# Mutating a minibinder against bacterial phosphoglycerate mutase

Target, bacterial phosphoglycerate mutase: MNLILWRHAEAENTSPDMDRGLTAKGKNQALRMAAWLKPQLPENTSILVSPAARAQQTAKALNLPFTTLDVLAPGATAEQVLLAANWPDNQNTVVIVGHQPTLGVAAALALSGKTQYWSVKKGAIWWISSRVRDAGQQTVLRAVMSPDLLE

Starting minibinder: MSEMEREVARFFRFLMRDVPEEEREDLEDVAENARYMSPERIWEHLELIYEKWLRRRRARGGSGFFQ

Predicted structure:
């Protein structure tokens, strides 16, 4: 299974919080990340997105259909994120567009089996793969990408 | 905004006064979404951040990685 954890890009400091959209810089960050990600996505990709405007606008940079899941809203737990993705048993590639601190704890739980605080920068992607081999389940960090590494 | 949310926001502002700049970002990320979390979950994240900071200090001053 491929799990792609994508933190929303830079957002405005406006109110109400759920309606905060991306800054001009944040829109550019989302476009750069989408340009890097989209060519690598298989056709059987599920894109699951937080209802927050900043996450919606980040996901829209892919110009692909996506599903809004309320369970991914700000304040979601790492366990809720992994359950929503059906990790590690989903036959589809899953992209989650969401928030810190949730995504950093979800990455730590998926990769190490422990709840730890890992930093995920705004707009960054953590790409995690899991497969079953003779020795059991193998989980690897395939990539970490951030907008400042792409131009 | 509830009284609980206001008290949590004040608490995070207090914490950030005494935290090194390089580590403040971790607290800012939790504070941004703390209004959506129970007090217990906020404390769990603060504990995880503290454990991360301890590991970083040990790595800088110690002879190896710690788990």
């Amino acid at each position: 299974m491929n799990l792609i954890l994508w933190r929303h890009a830079e957002a405005e400091n406006t109110s109400p919080d759920m309606d905060r959209g991306l800054t001009a810089k944040g829109k550019n960050q989302a476009l750069r990340m989408a340009a890097w990600l989209k060519p690598q996505l298989p056709e059987n990709t599920s894109i699951l997105v937080s209802p927050a405007a900043r996450a919606q606008q980040t996901a829209k940079a892919l110009n692909l259909p996506f599903t809004t899941l309320d369970v991914l809203a700000p304040g979601a737990t790492a366990e809720q994120v992994l359950l929503a993705a059906n990790w590690p048993d989903n036959q589809n590639t899953v992209v989650i567009v969401g928030h810190q601190p949730t995504l950093g704890v979800a990455a730590a739980l998926a990769l190490s089996g422990k709840t730890q605080y890992w930093s995920v920068k705004k707009g960054a992607i953590w790409w995690i793969s899991s497969r079953v081999r003779d020795a059991g389940q193998q989980t690897v960090l395939r990539a970490v990408m951030s907008p400042d590494l792409l131009e | 905004m509830s009284e609980m949310e206001r008290e949590v926001a004040r608490f995070f502002r207090f914490l950030m006064r005494d935290v090194p700049e390089e580590e403040r970002e971790d607290l800012e990320d939790v504070a941004e979404n703390a209004r959506y979390m129970s007090p217990e979950r906020i404390w769990e994240h603060l504990e995880l951040i503290y454990e991360k900071w301890l590991r970083r200090r040990r790595a800088r001053g110690g002879s190896g990685f710690f788990q």

All structures and binding effects described here are computed predictions, not measurements.

## Trial 1

The starting design is the first template, meaning the best binder so far, and it receives p.Glu25Ala + p.Arg35Ala. In its second helix, Glu25 forms a salt bridge with target Lys121, and Arg35 rests against target Asp17.

The variant ranks worse and is dropped. Neither alanine keeps a steady contact, and binder Asn33 loses its hydrogen bond to target Arg54. The missing charge pair probably contributes, though the two mutations cannot be separated.

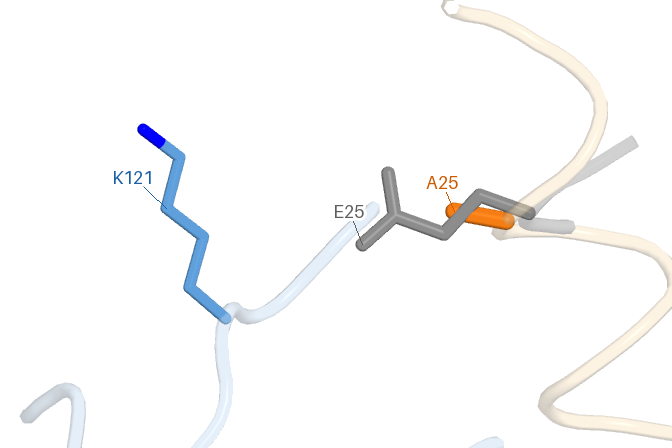
The p.Glu25Ala site beside target Lys121, with the old side chain gray, the new one orange and the target blue. These views use one predicted model apiece and draw its polar contacts as dashes; only those that persist from model to model count as bonds in the text.

## Trial 2

The mutations are p.Glu32Asp + p.Met37Ile. Binder Glu32 bridges to target Arg7 and Arg20, while Met37, in the following loop, lies against target Pro101.

The modelled interface deteriorates sharply. Asp32 makes neither salt bridge, and Ile37 meets target Gly75 instead of the proline. Aspartate keeps the charge but is one methylene shorter, so reach may matter as much as charge.

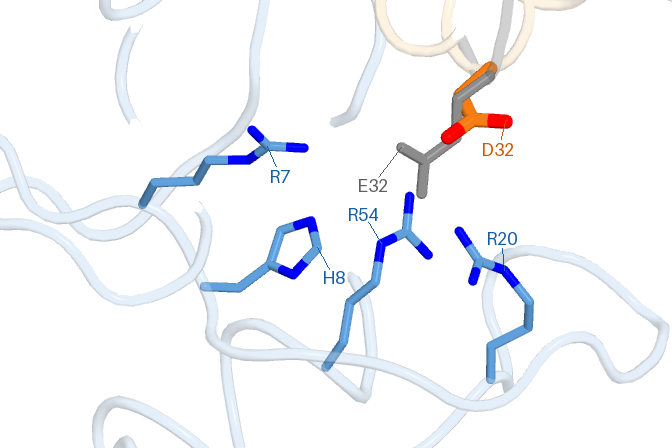
The p.Glu32Asp site with target Arg7, His8, Arg20 and Arg54.

## Trial 3

In p.Glu32Tyr + p.Leu48Val, the same arginine-pairing glutamate changes along with Leu48, which reaches from the binder's third helix to target Gln116 and Tyr117.

This design ranks far worse, and no reliable binding arrangement emerges. Tyrosine offers the arginines no negative charge and valine has less reach than leucine; either could be responsible.

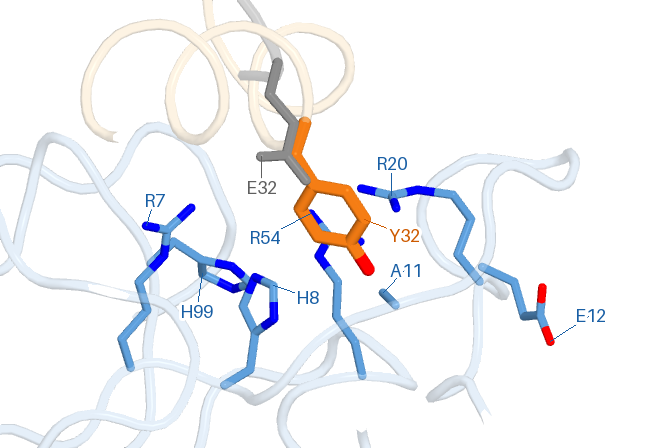
The p.Glu32Tyr variant overlaid on the template's pose, near target Arg7, Arg20 and Arg54.

## Trial 4

Next comes p.Asn33Gln + p.Ile49Leu. Binder Asn33 touches target Pro74 and hydrogen-bonds to Arg54 and the backbone of Gln100. Binder Ile49 sits against target Tyr117.

The modelled interface improves, and this variant becomes the template. Gln33 exchanges the old hydrogen bonds for one to the target's Gly75 backbone and lies against both Pro74 and Pro101, while binder Met37 leaves Pro101. Leu49 keeps the tyrosine contact. The longer amide may fit better between the prolines, although its effect is not isolated.

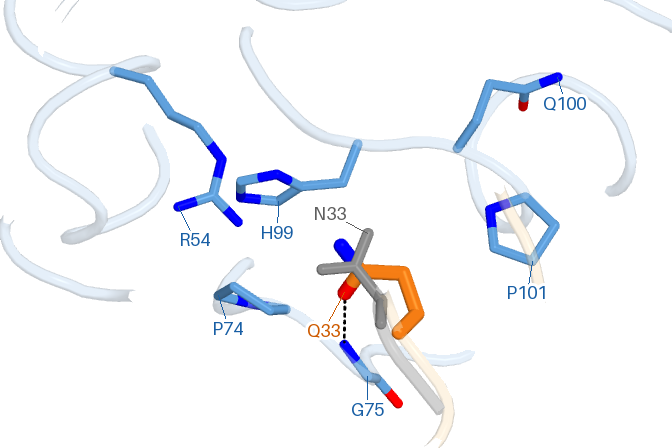
The p.Asn33Gln site among target Arg54, Pro74, Gly75, Gln100 and Pro101.

## Trial 5

The pair p.Glu7Lys + p.Phe66Ile alters the binder's first helix and its tail, at positions with no lasting target contact.

The ranking is essentially unchanged, so the template stays. Neither replacement engages the target, which probably explains why even a charge reversal is tolerated.

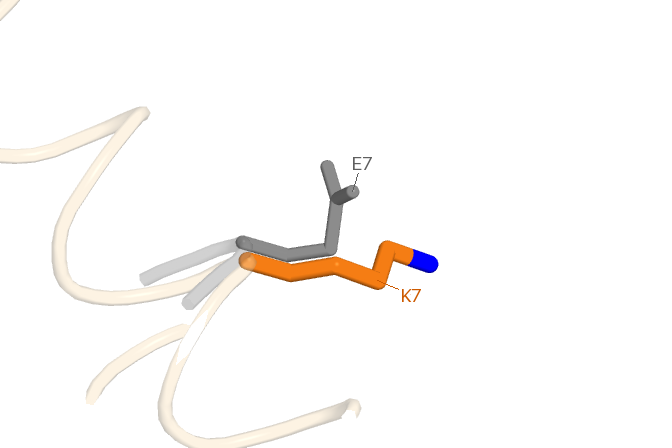
The p.Glu7Lys site, with no target residue close enough to draw.

## Trial 6

With p.Gln33Lys + p.Arg55Leu, the binder changes its contact with target Pro74, Gly75 and Pro101, along with a third-helix arginine that only grazes target Gln116.

The result ranks much worse, with no dependable pose. Lysine would bring positive charge close to target Arg54, a plausible penalty, though a contribution from Leu55 cannot be excluded.

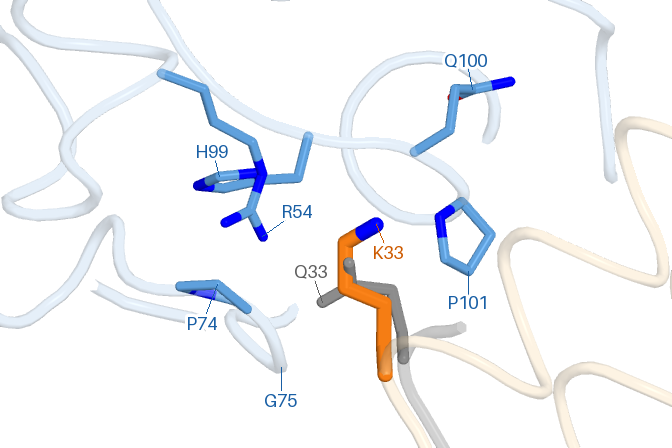
The p.Gln33Lys site with target Arg54, Pro74, Gly75 and Pro101.

## Trial 7

This trial combines p.Asp29Asn + p.Lys52Leu. Binder Asp29 pairs with target Arg7 and touches Gln100; binder Lys52 hydrogen-bonds to target Ser119.

A large deterioration follows, and the model cannot place the binder with confidence. Asparagine preserves size without charge, and leucine's side chain cannot hydrogen-bond, so the loss of either polar link may be the cause.

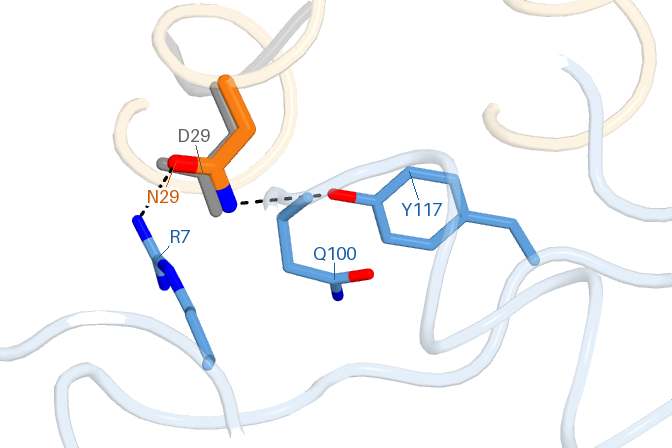
The p.Asp29Asn site with target Arg7, Gln100 and Tyr117.

## Trial 8

Two third-helix arginines change in p.Arg41Gln + p.Arg57Leu. Arg41 hydrogen-bonds to the backbone of target Gly75 and Ala76, whereas Arg57 has no regular partner.

The variant ranks about level with the template, which is retained. Gln41 only brushes target Gly75 and Thr77, and Leu57 stays free. The arginine's hydrogen bonds seem dispensable here, perhaps offset by a new contact between binder Lys52 and target Tyr117.

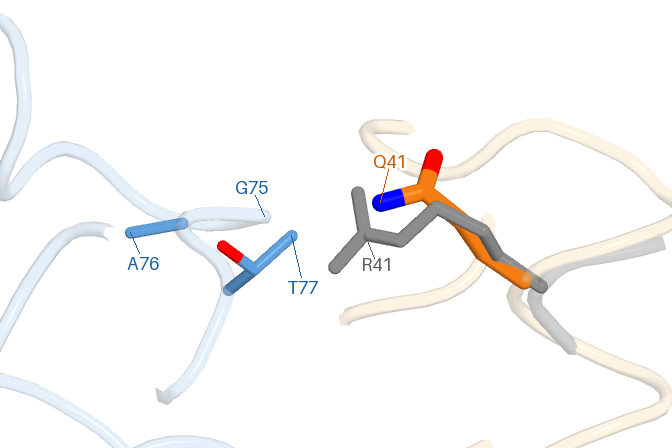
The p.Arg41Gln site with target Gly75, Ala76 and Thr77.

## Trial 9

In p.Arg35Gln + p.Gly64Glu, the binder residue resting on target Asp17 changes together with a tail glycine that has no steady partner.

The modelled interface holds roughly steady, and neither mutation is kept. Gln35 makes only glancing contact with Asp17 and Glu64 makes none, suggesting that position 35 does not need its charge.

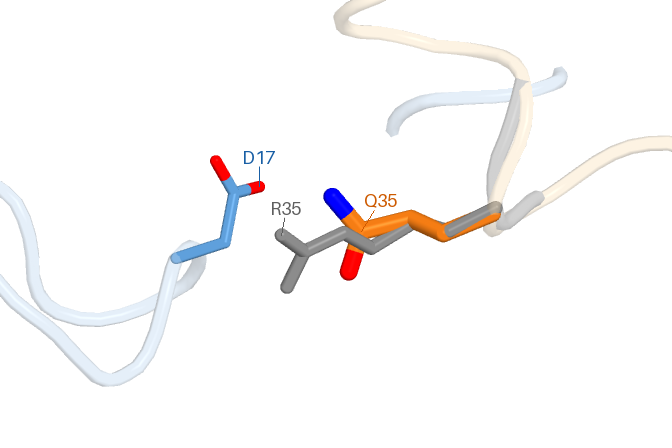
The p.Arg35Gln site beside target Asp17.

## Trial 10

The mutations p.Arg56Lys + p.Arg60Ala fall late in the binder's third helix, where neither arginine holds on to the target.

Again the ranking hardly moves, and the template stands. Both replacements also lack stable contacts, as expected for positions outside the interface.

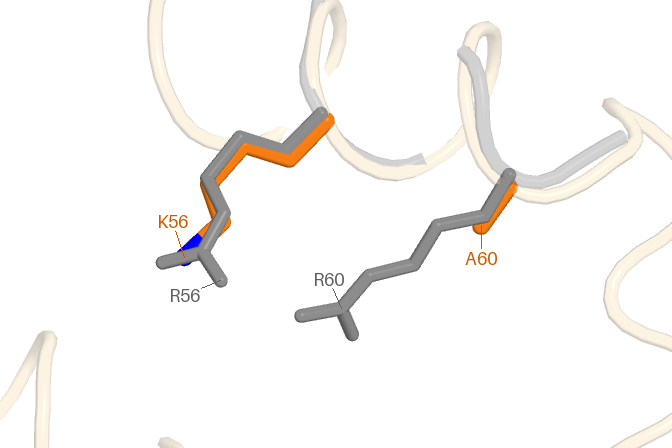
The p.Arg56Lys + p.Arg60Ala sites, with no target residue close enough to draw.

## Trial 11

The pair p.Arg35Phe + p.Arg41Ser revisits the binder arginines that meet target Asp17 and the Gly75–Ala76 backbone, respectively.

This combination ranks worse. Neither new side chain maintains a target contact. Since glutamine is tolerated at each position, charge loss alone is an unlikely explanation; a long polar side chain may be useful at one or both.

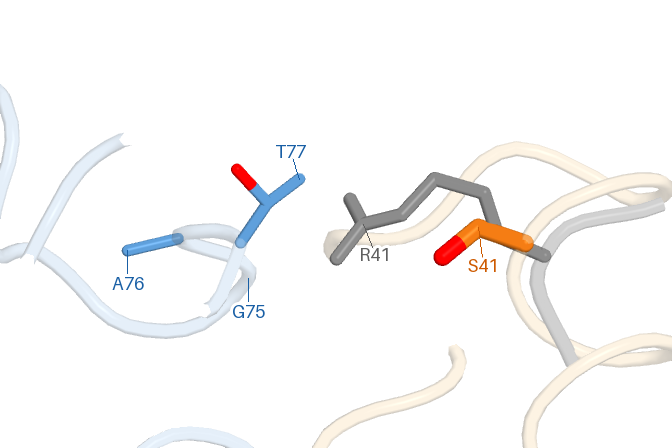
The p.Arg41Ser site with target Gly75, Ala76 and Thr77.

## Trial 12

Here the template receives p.Tyr36Val + p.Leu48Tyr. Binder Tyr36 lies against target Asp17 and Pro74 and hydrogen-bonds to the aspartate. Binder Leu48 contacts target Gln116.

The modelled interface deteriorates greatly, and the binder shifts. Val36 retains only Pro74. Tyr48 reaches Gln116 and Tyr117, but binder Asp26 loses its backbone hydrogen bond and packing with Tyr117. Binder Arg35 gains a salt bridge to target Asp17 while approaching the like-charged Arg20. Losing one ring or accommodating the other may displace the helices.

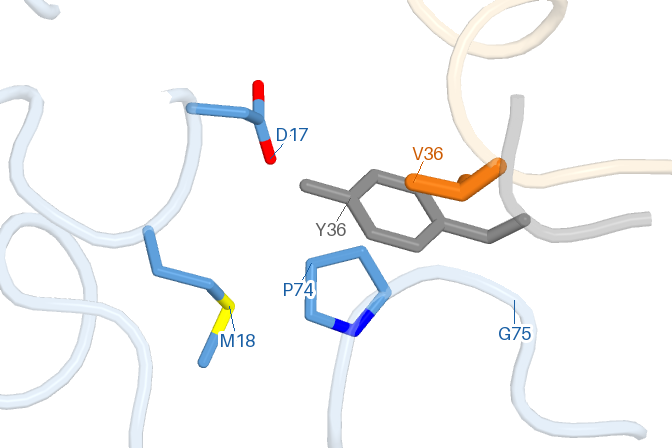
The p.Tyr36Val site with target Asp17, Met18, Pro74 and Gly75.

## Trial 13

In p.Tyr36Trp + p.Arg41Tyr, aromatic residues replace the binder's hydrogen-bond partners for target Asp17 and the Gly75–Ala76 backbone.

The design ranks far below the template. Trp36 still lies against Asp17 and Pro74 but forms no hydrogen bond, and Tyr41 scarcely reaches its target loop. Both replacements tried at position 36 lose the Asp17 bond, suggesting that the tyrosine hydroxyl matters, though neither is tested alone.

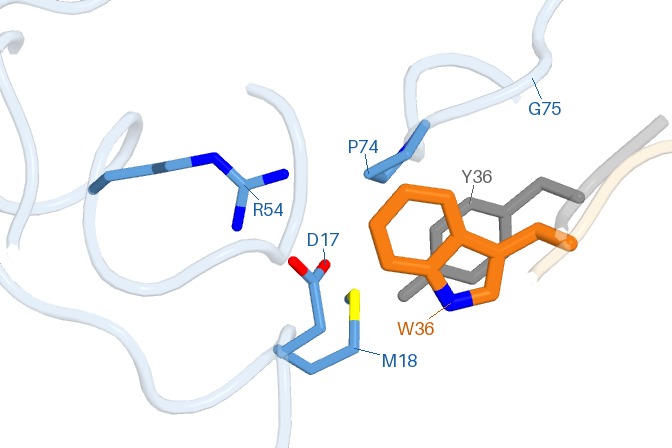
The p.Tyr36Trp site with target Asp17, Arg54 and Pro74.

## Trial 14

The mutations p.Glu25Gln + p.Lys52Trp affect the binder's salt bridge to target Lys121 and one of its hydrogen bonds to target Ser119.

The ranking is much worse, and the pose is uncertain. Neutralizing position 25 or adding a bulky ring at 52 could each disturb this polar patch, in keeping with the earlier losses involving these positions.

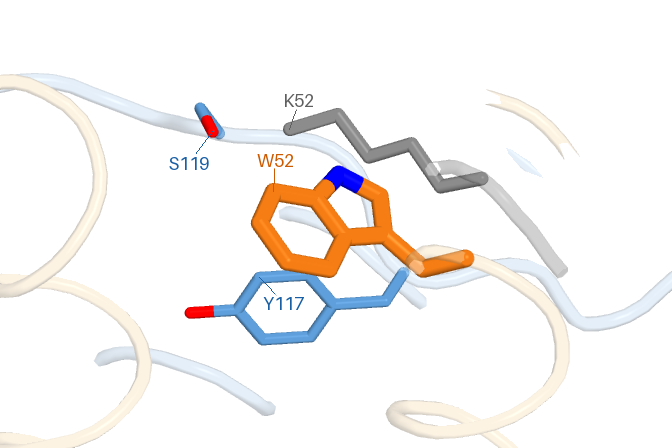
The p.Lys52Trp site with target Tyr117 and Ser119.

## Trial 15

The next pair is p.Val30Gly + p.Arg41Asn. In the template, Val30 nestles against target Tyr117, and Arg41 bonds to the target's Gly75–Ala76 backbone.

The modelled interface deteriorates severely, leaving no trustworthy pose. Glycine removes a nonpolar side chain and may loosen the second helix, which carries many of the contacts. The short Asn41 may add to the cost.

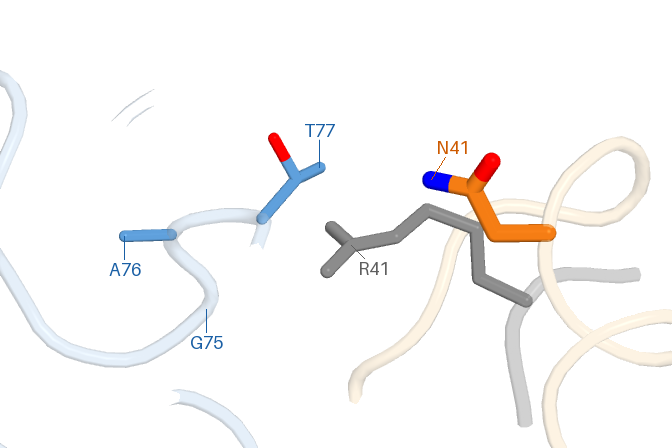
The p.Val30Gly + p.Arg41Asn variant's Asn41 site, overlaid on the template's pose near target Gly75, Ala76 and Thr77.

## Trial 16

With p.Pro20Gly + p.Leu49Ile, a binder loop proline lacking steady target contacts is replaced, and position 49, against target Tyr117, returns to its original residue.

The variant ranks better and becomes the template. Gly20 makes no lasting contact and Ile49 stays on Tyr117, but binder Glu22 gains a hydrogen bond to target Ser119, and binder His45 now meets Tyr117. A more flexible loop may let the second helix settle, although the restored isoleucine could also contribute.

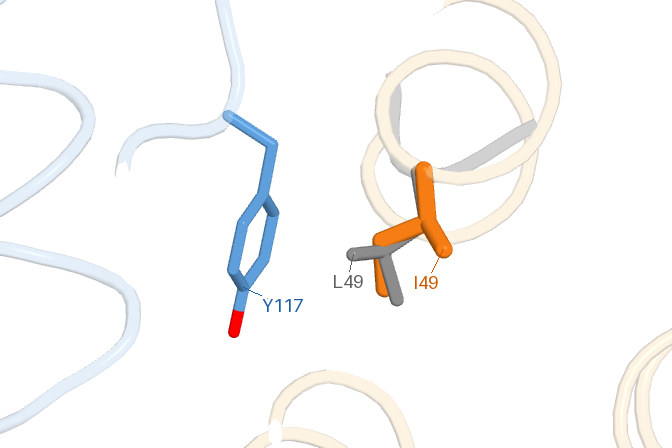
The p.Leu49Ile site beside target Tyr117.

## Trial 17

The pair p.Arg10Glu + p.Arg35Gln changes a first-helix residue with no steady partner and an arginine that now only skims target Asp17.

The ranking stays about the same, so the template is kept. Glu10 remains unengaged and Gln35 touches Asp17 just as lightly, suggesting that neither charge is important.

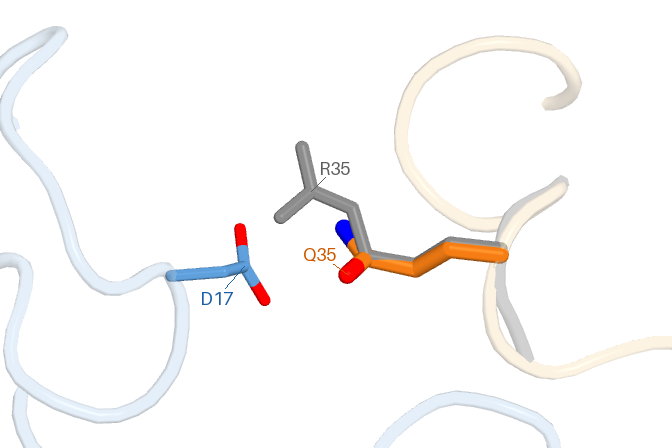
The p.Arg35Gln site next to target Asp17.

## The final design and what the target favors

The best design comes from trial 16. It differs from the start by p.Pro20Gly + p.Asn33Gln, ranks far better, and has a confidently predicted interface.

Final minibinder: MSEMEREVARFFRFLMRDVGEEEREDLEDVAEQARYMSPERIWEHLELIYEKWLRRRRARGGSGFFQ

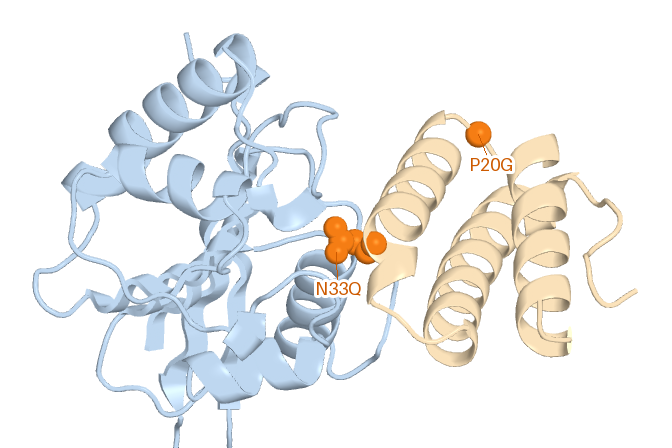
The final complex, with the target pale blue, the binder pale orange and the side chains that differ from the start as orange spheres.

The predictions favor an acidic face on the binder's second helix, with Glu25, Asp29 and Glu32 meeting target Lys121, Arg7 and Arg20, respectively. They also favor a neutral amide, Gln33, against target Pro74 and Pro101, and Tyr36, whose ring packs while it hydrogen-bonds to target Asp17.

Around target Tyr117, the preferred design places Val30, His45 and the medium-sized aliphatic residues Leu48 and Ile49. Binder Asp26 adds a backbone hydrogen bond there and joins Glu22 and Lys52 in bonding to target Ser119. Positions 35 and 41 accept arginine or glutamine, glycine suits the loop at 20, and the tested positions away from the interface are tolerant.

Because every trial pairs two mutations, individual preferences remain inferences. With that caution, the predictions argue against neutralizing the three salt-bridging acids, shortening Glu32, placing positive charge at 33, or replacing Tyr36. They likewise disfavor glycine at 30, valine or tyrosine at 48, short or aromatic residues at 41, and nonpolar ones at 52.